# Pairing a nanobody with a strand edge of Sevenless

How does a binder grip a surface where exposed backbone, hydrophobic side chains and charged groups lie side by side? That is the problem posed by this fibronectin type-III domain of Sevenless, from Drosophila melanogaster. Nothing here is measured: the structures are predicted, and each effect is judged by a model's score for the interface.

Target sequence: AGGKPHSLKALLGAQAAKISWKEPERNPYQSADAARSWSYELEVLDVASQSAFSIRNIRGPIFGLQRLQPDNLYQLRVRAINVDGEPGEWTEPLAARTWPL

Starting nanobody: QVQLVESGGGLVQAGGSLRLSCAASGFTFSLRTMGWYRQAPGKQRELVAAINSSEVEIYADFVEGRFTISRGNAKNTVYLQMNSLSVEDTAVYYCATSSDTNIQAIPEYWGQGTQVTVSS

Modelled complex:
């Protein structure tokens, strides 16, 4: 499995968010081509409703979320998926609140 | 004249599998987000999974890794592989298409739906 992404950040609006992170640090025994083949999964949990959804096969270390509830608390986490489809460890959850309208 | 035609639904025992297909026409398939939604009796229609032109996939949490969305751009077809089905998955499943600007967009066009019934 691949390593753990890090530096998870969210830039919040009222109903949108730009989520970004950094790719996992490379294992010294891992080829550079294998590292460049990672995809990511982003999980979004709405804390109030306990509803969640996941977004898979993200290729870059950034994703734009839309249609979020305003003034609402979310927990976000990301993991890398290697070329064989094996997931790495999740980041620690990031708590993030959208702005009120 | 957008057309979305679902197939592959039916009756299946709990724990079983089904593969849904949706043939699309009337738009440039490879440039749009395609999705599967479901509606059980007495409930609102809800997202199951969607896939955009870059093959980014979104899944509702109840899917729990059991379903996989995919697309065949050469055949203008989107698929939903459903494994480990349970009675709670019984619903009419709809194919839908939306703008590719946001995988979370509300679909503009819908198919007629295909019934999936999971027996215990």
């Amino acid at each position: 499995a691949g390593g753990k992404p890090h530096s998870l950040k969210a830039l919040l609006g009222a109903q949108a968010a730009k989520i970004s992170w950094k790719e996992p640090e490379r294992n010294p025994y891992q080829s550079a081509d294998a590292a460049r083949s990672w995809s990511y999964e982003l999980e979004v949990l709405d804390v109030a409703s306990q509803s969640a959804f996941s977004i898979r096969n993200i290729r870059g270390p950034i994703f734009g979320l839309q249609r979020l509830q305003p003034d609402n608390l979310y927990q976000l986490r990301v993991r890398a998926i290697n070329v064989d489809g094996e997931p790495g460890e999740w980041t620690e959850p990031l708590a993030a609140r959208t702005w009120p309208l | 004249q957008v057309q979305l035609v679902e197939s592959g639904g039916g009756l299946v025992q709990a724990g079983g599998s089904l593969r849904l297909s949706c043939a699309a026409s009337g738009f440039t398939f490879s440039l749009r987000t395609m999705g599967w939604y479901r509606q059980a009796p007495g409930k609102q229609r809800e997202l199951v999974a969607a896939i955009n032109s870059s093959e980014v996939e979104i899944y509702a949490d109840f899917v729990e890794g059991r379903f996989t969305i995919s697309r065949g751009n050469a055949k203008n077809t989107v698929y939903l592989q459903m494994n480990s089905l349970s009675v709670e998955d019984t619903a009419v499943y709809y194919c839908a298409t939306s703008s590719d600007t946001n995988i979370q967009a509300i679909p503009e066009y819908w198919g007629q739906g295909t019934q999936v019934t999971v027996s215990s």

The site covers two target strands, Q50 to N57 and F63 to Q66, plus the loop residue R67. At the start, the nanobody's CDR2 and adjoining framework run along the first strand, while CDR3 meets target Q66 and R67. Numbering is sequential along each chain, not by an antibody scheme. Every mutation is in the nanobody, and each candidate is compared with the parent sequence, the best design so far.

## E57F and Q104T

What happens when CDR2 gains a phenylalanine and a CDR3 glutamine shortens to threonine?

Predicted binding is far weaker. In the parent sequence, E57 pairs backbone to backbone with target R56, while Q104 rests against target Q66 and hydrogen-bonds to its backbone. The candidate cannot be placed reliably, and either mutation could be responsible.

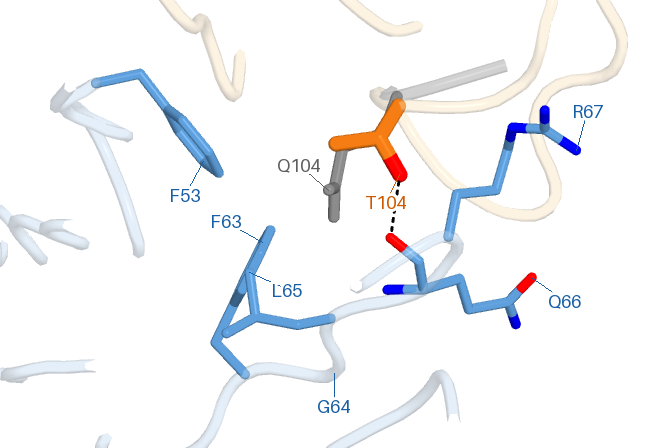
Q104T, with the old side chain gray, the new one orange, and target residues including F63, Q66 and R67 blue. The close-ups each come from a single predicted structure, whose polar contacts are dashed; the description keeps to bonds found in a majority of the models.

## I106N

Does it matter if this CDR3 isoleucine becomes a small, polar asparagine?

The score is about the same, so the parent sequence stays. I106 lies against target R67, whereas N106 only grazes it, suggesting that this packing contributes little.

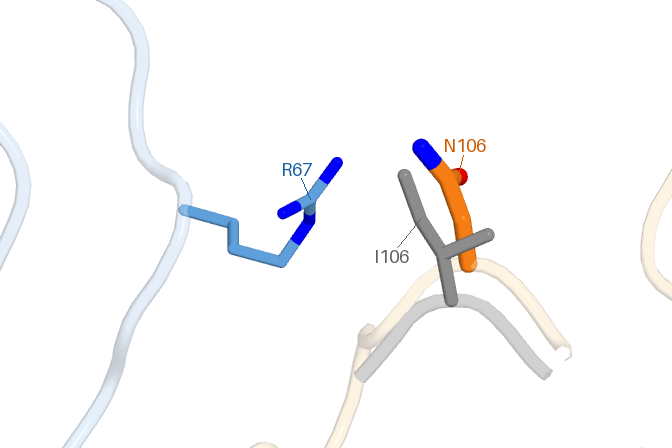
I106N beside target R67.

## V56K

How does lysine fare in place of a CDR2 valine?

The candidate is predicted to bind far worse. V56 nestles against the target's I58, and with lysine the model finds no convincing arrangement. A long, charged side chain probably suits this hydrophobic contact poorly, and nearby target arginines may add repulsion.

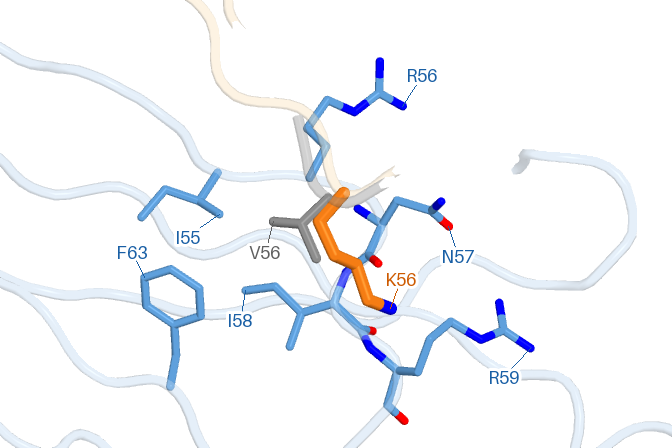
V56K laid onto the parent's pose, near target I55, R56, I58 and R59.

## I106Q

What does glutamine, a longer amide, do at position 106?

Predicted binding is essentially unchanged, and isoleucine stays. Like asparagine, glutamine trades the packing against target R67 for a glancing contact, so a hydrophobic side chain seems optional here.

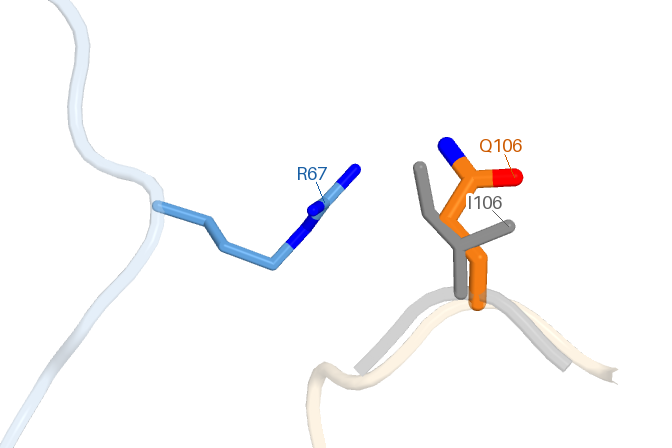
I106Q beside target R67.

## E57P

What follows from putting proline into CDR2?

By the model, this candidate is far less likely to bind. The backbone hydrogen bonding between E57 and target R56 gives way to an uncertain pose. Proline lacks an amide hydrogen and restricts backbone shape, either of which could disrupt strand pairing.

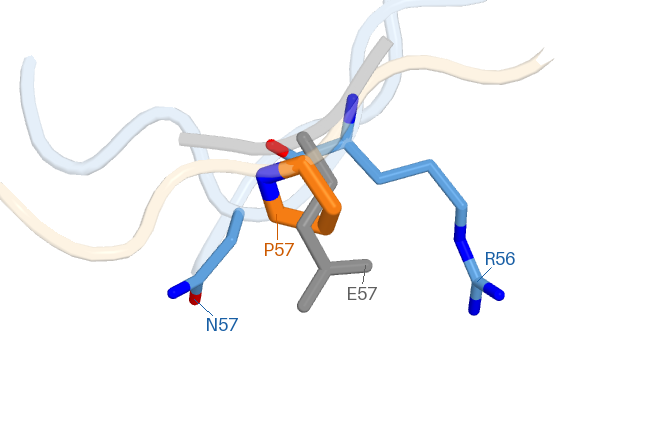
E57P superimposed on the parent's pose, beside target R56 and N57.

## I58Y and Q104E

How do a tyrosine in CDR2 and a glutamate in CDR3 perform together?

The pair is far inferior by the score. Binder I58 originally sits against target F53 and I55, and Q104 bonds to the backbone of target Q66; afterwards, no dependable pose emerges. Tyrosine may be too bulky, and glutamate cannot donate glutamine's side-chain hydrogen bond, but their effects are not separated.

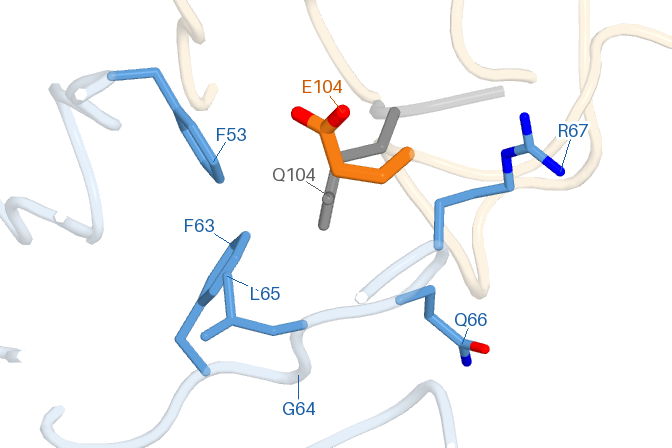
Q104E among target F63, G64, L65, Q66 and R67.

## E55G and N102R

What if CDR2 takes a glycine while CDR3 takes an arginine?

This candidate is predicted to bind better and becomes the parent sequence. Position 55 keeps its backbone hydrogen bond to target N57. R102 preserves the asparagine's packing against target Q66 and adds a hydrogen bond to it. That bond may help, as may removing the glutamate, but neither mutation can be credited alone.

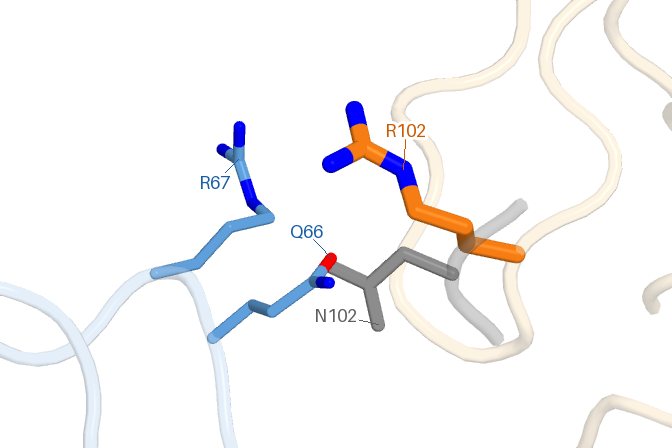
N102R beside target Q66 and R67.

## I103V

Does trimming one carbon from a CDR3 isoleucine register?

Predicted binding is stronger, and V103 is carried forward. I103 only brushes target F63, and valine makes similarly faint contact with target I55 and F63. These contacts do not explain the gain.

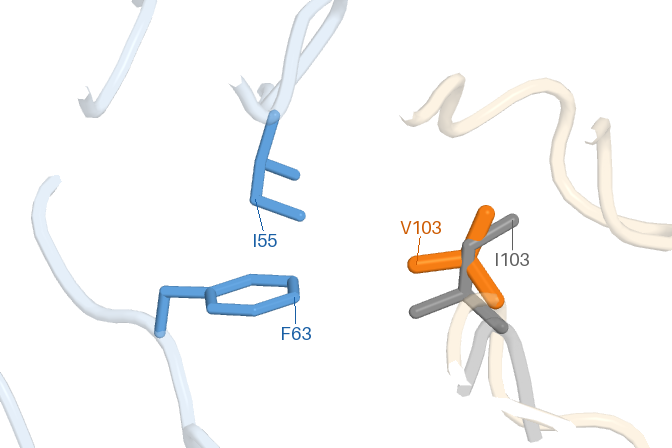
I103V near target I55 and F63.

## I58L

What comes of exchanging this CDR2 isoleucine for its isomer?

The two are about level by the score, and isoleucine is retained. Leucine settles against the same target residues, F53 and I55, so this hydrophobic patch appears to accept either branching pattern.

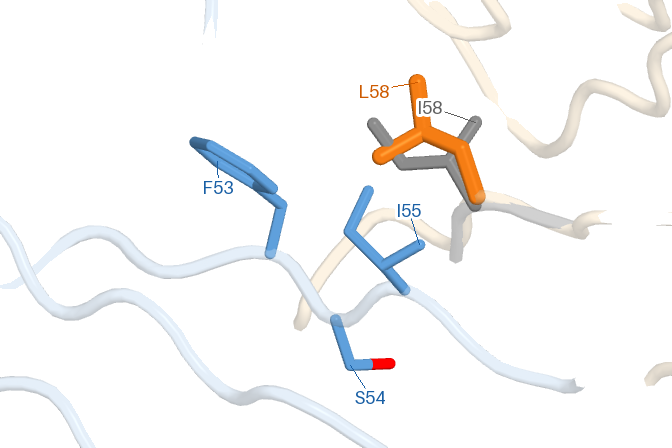
I58L beside target F53, S54 and I55.

## D100S

How does the design respond when a CDR3 aspartate becomes neutral serine?

It is predicted to bind about as well, and D100 stays. Aspartate makes only marginal contact with target R67 in this parent sequence, and serine has no consistent target partner, so there seems to be little to lose.

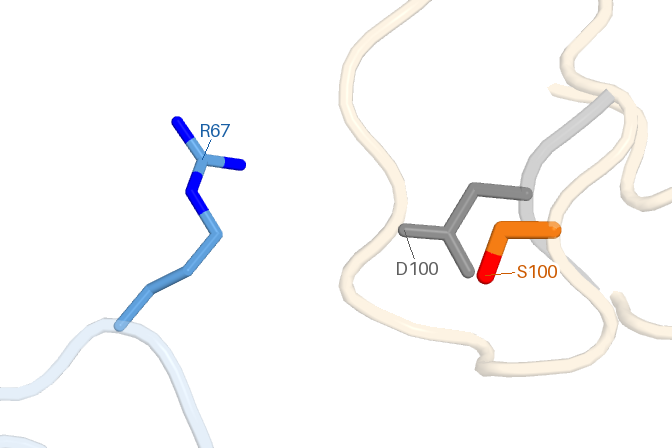
D100S near target R67.

## Y59D

What is the effect of replacing a CDR2 tyrosine with aspartate?

Predicted binding is weaker, so tyrosine remains. Both residues pair with the backbone of target S54, but the ring's packing against target R56 is replaced by a salt bridge. Broad aromatic contact with arginine is plausibly worth more here than a charge pair that must compete with water.

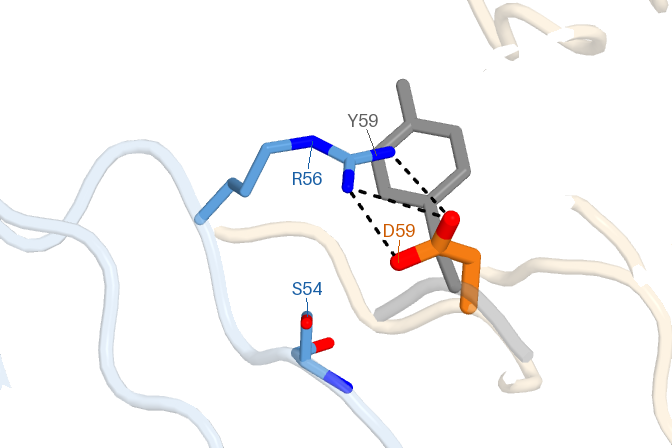
Y59D beside target S54 and R56.

## R102H

How does histidine compare with arginine at this CDR3 position?

It is superior by the score and joins the parent sequence. R102 packs against and hydrogen-bonds to target Q66, but puts positive charge close to target R67. H102 fits against target F63 and Q66 and bonds to the backbone of target G64. The compact, largely neutral ring probably improves the fit while easing repulsion.

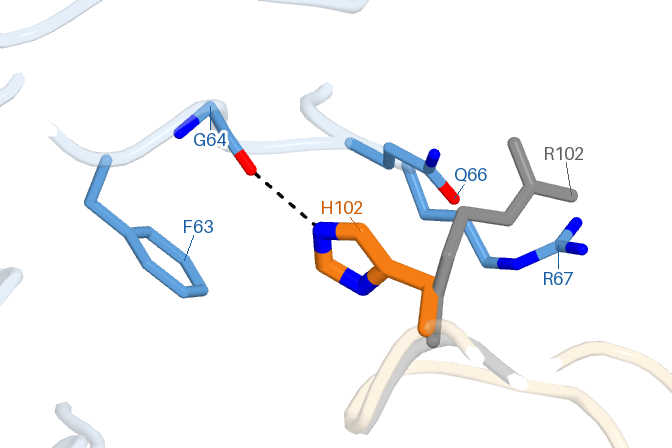
R102H among target F63, G64, Q66 and R67.

## I58L alongside H102

With histidine now in CDR3, how does leucine do at position 58?

Predicted binding again hardly moves, and isoleucine stays. Both side chains cover target F53 and I55, which supports the view that a medium-sized aliphatic residue is enough.

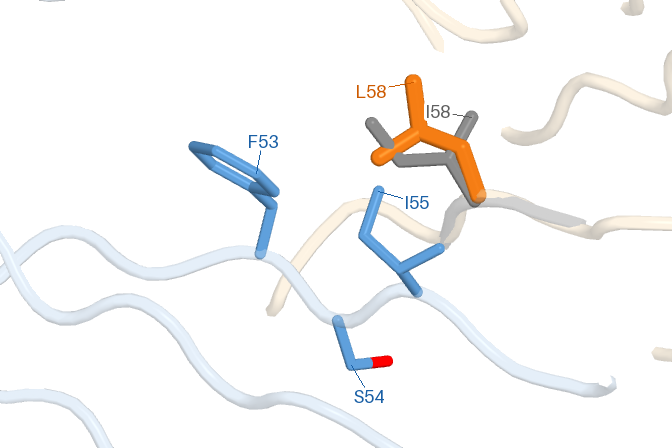
I58L with target F53, S54 and I55.

## G55A

What does adding a methyl group to the CDR2 glycine do?

By the model, the candidate is about equally likely to bind, and glycine is kept. The hydrogen bond to target N57 comes from the binder's backbone and persists with alanine, so glycine's flexibility seems unnecessary.

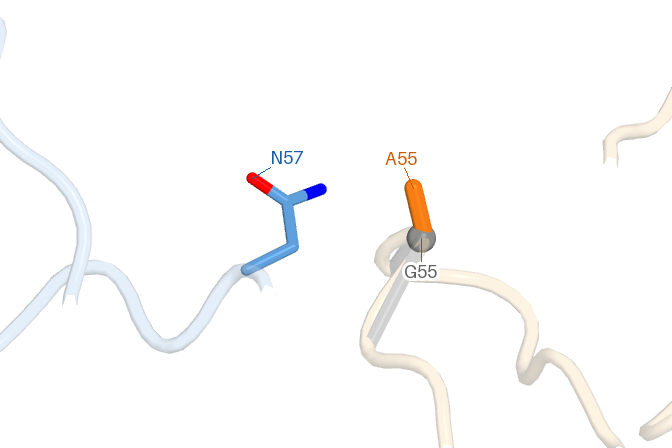
G55A beside target N57.

## G55V

And what about a branched valine at the same position?

The score is much the same, leaving the parent sequence in place. Valine makes the backbone bond to target N57 just as glutamate, glycine and alanine do, suggesting that this contact depends little on the side chain.

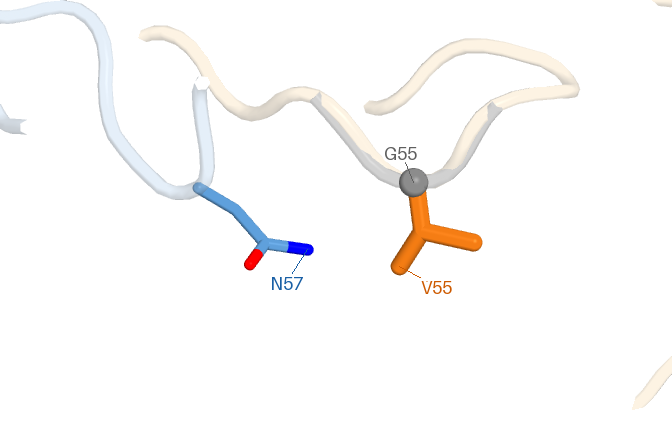
G55V beside target N57.

## H102L

What happens when leucine takes the place of the CDR3 histidine?

The candidate is predicted to bind far worse and is set aside. Histidine's hydrogen bond to target G64 disappears, and its close packing against target F63 and Q66 fades to a light touch. Hydrophobicity alone apparently cannot substitute for a flat, polar ring.

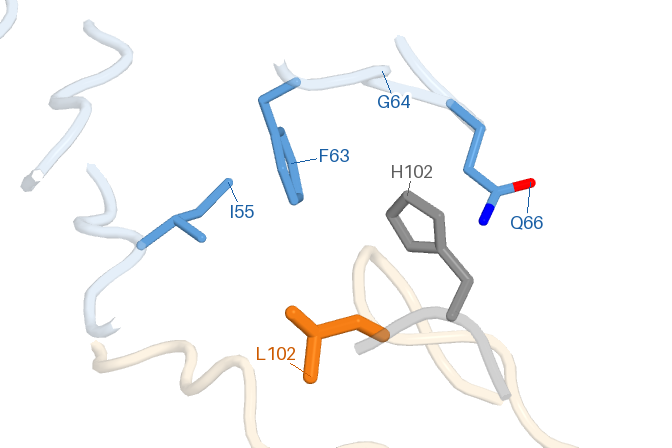
H102L near target I55, F63, G64 and Q66.

## What this target wants from a binder

The best design overall carries E55G, N102H and I103V. It is predicted to bind far better than the starting nanobody, with a confidently modelled interface.

Final sequence: QVQLVESGGGLVQAGGSLRLSCAASGFTFSLRTMGWYRQAPGKQRELVAAINSSGVEIYADFVEGRFTISRGNAKNTVYLQMNSLSVEDTAVYYCATSSDTHVQAIPEYWGQGTQVTVSS

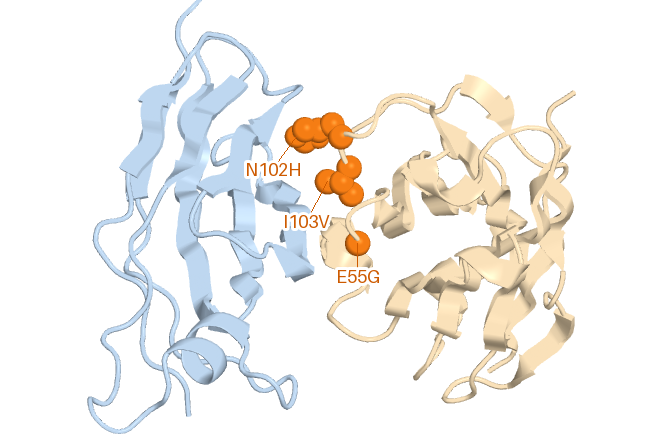
The final complex, with the target pale blue, the binder pale orange and side chains that differ from the start as orange spheres.

The predictions favor a binder that pairs with the target's strand edge. Binder E57, Y59 and D61 bond backbone to backbone with target R56, S54 and A52, respectively, and the backbone at position 55 reaches target N57. Along this stretch, they favor valine over lysine at 56, isoleucine or leucine at 58, and tyrosine over aspartate at 59. Position 55 accepts glycine, alanine or valine.

In CDR3, they favor histidine at 102, which combines packing with a hydrogen bond, and valine over isoleucine at 103. Q104 engages target Q66 and R67 and seems worth keeping, although it is never mutated alone. Positions 100 and 106 look tolerant, but D100 forms a salt bridge with target R67 in the final design, where its removal is untested.

The model disfavors lysine at 56, proline at 57, aspartate at 59 and leucine at 102, along with the pairs E57F with Q104T and I58Y with Q104E. Overall, it favors intact backbone pairing, flanked by side chains that pack closely and satisfy the target's polar groups.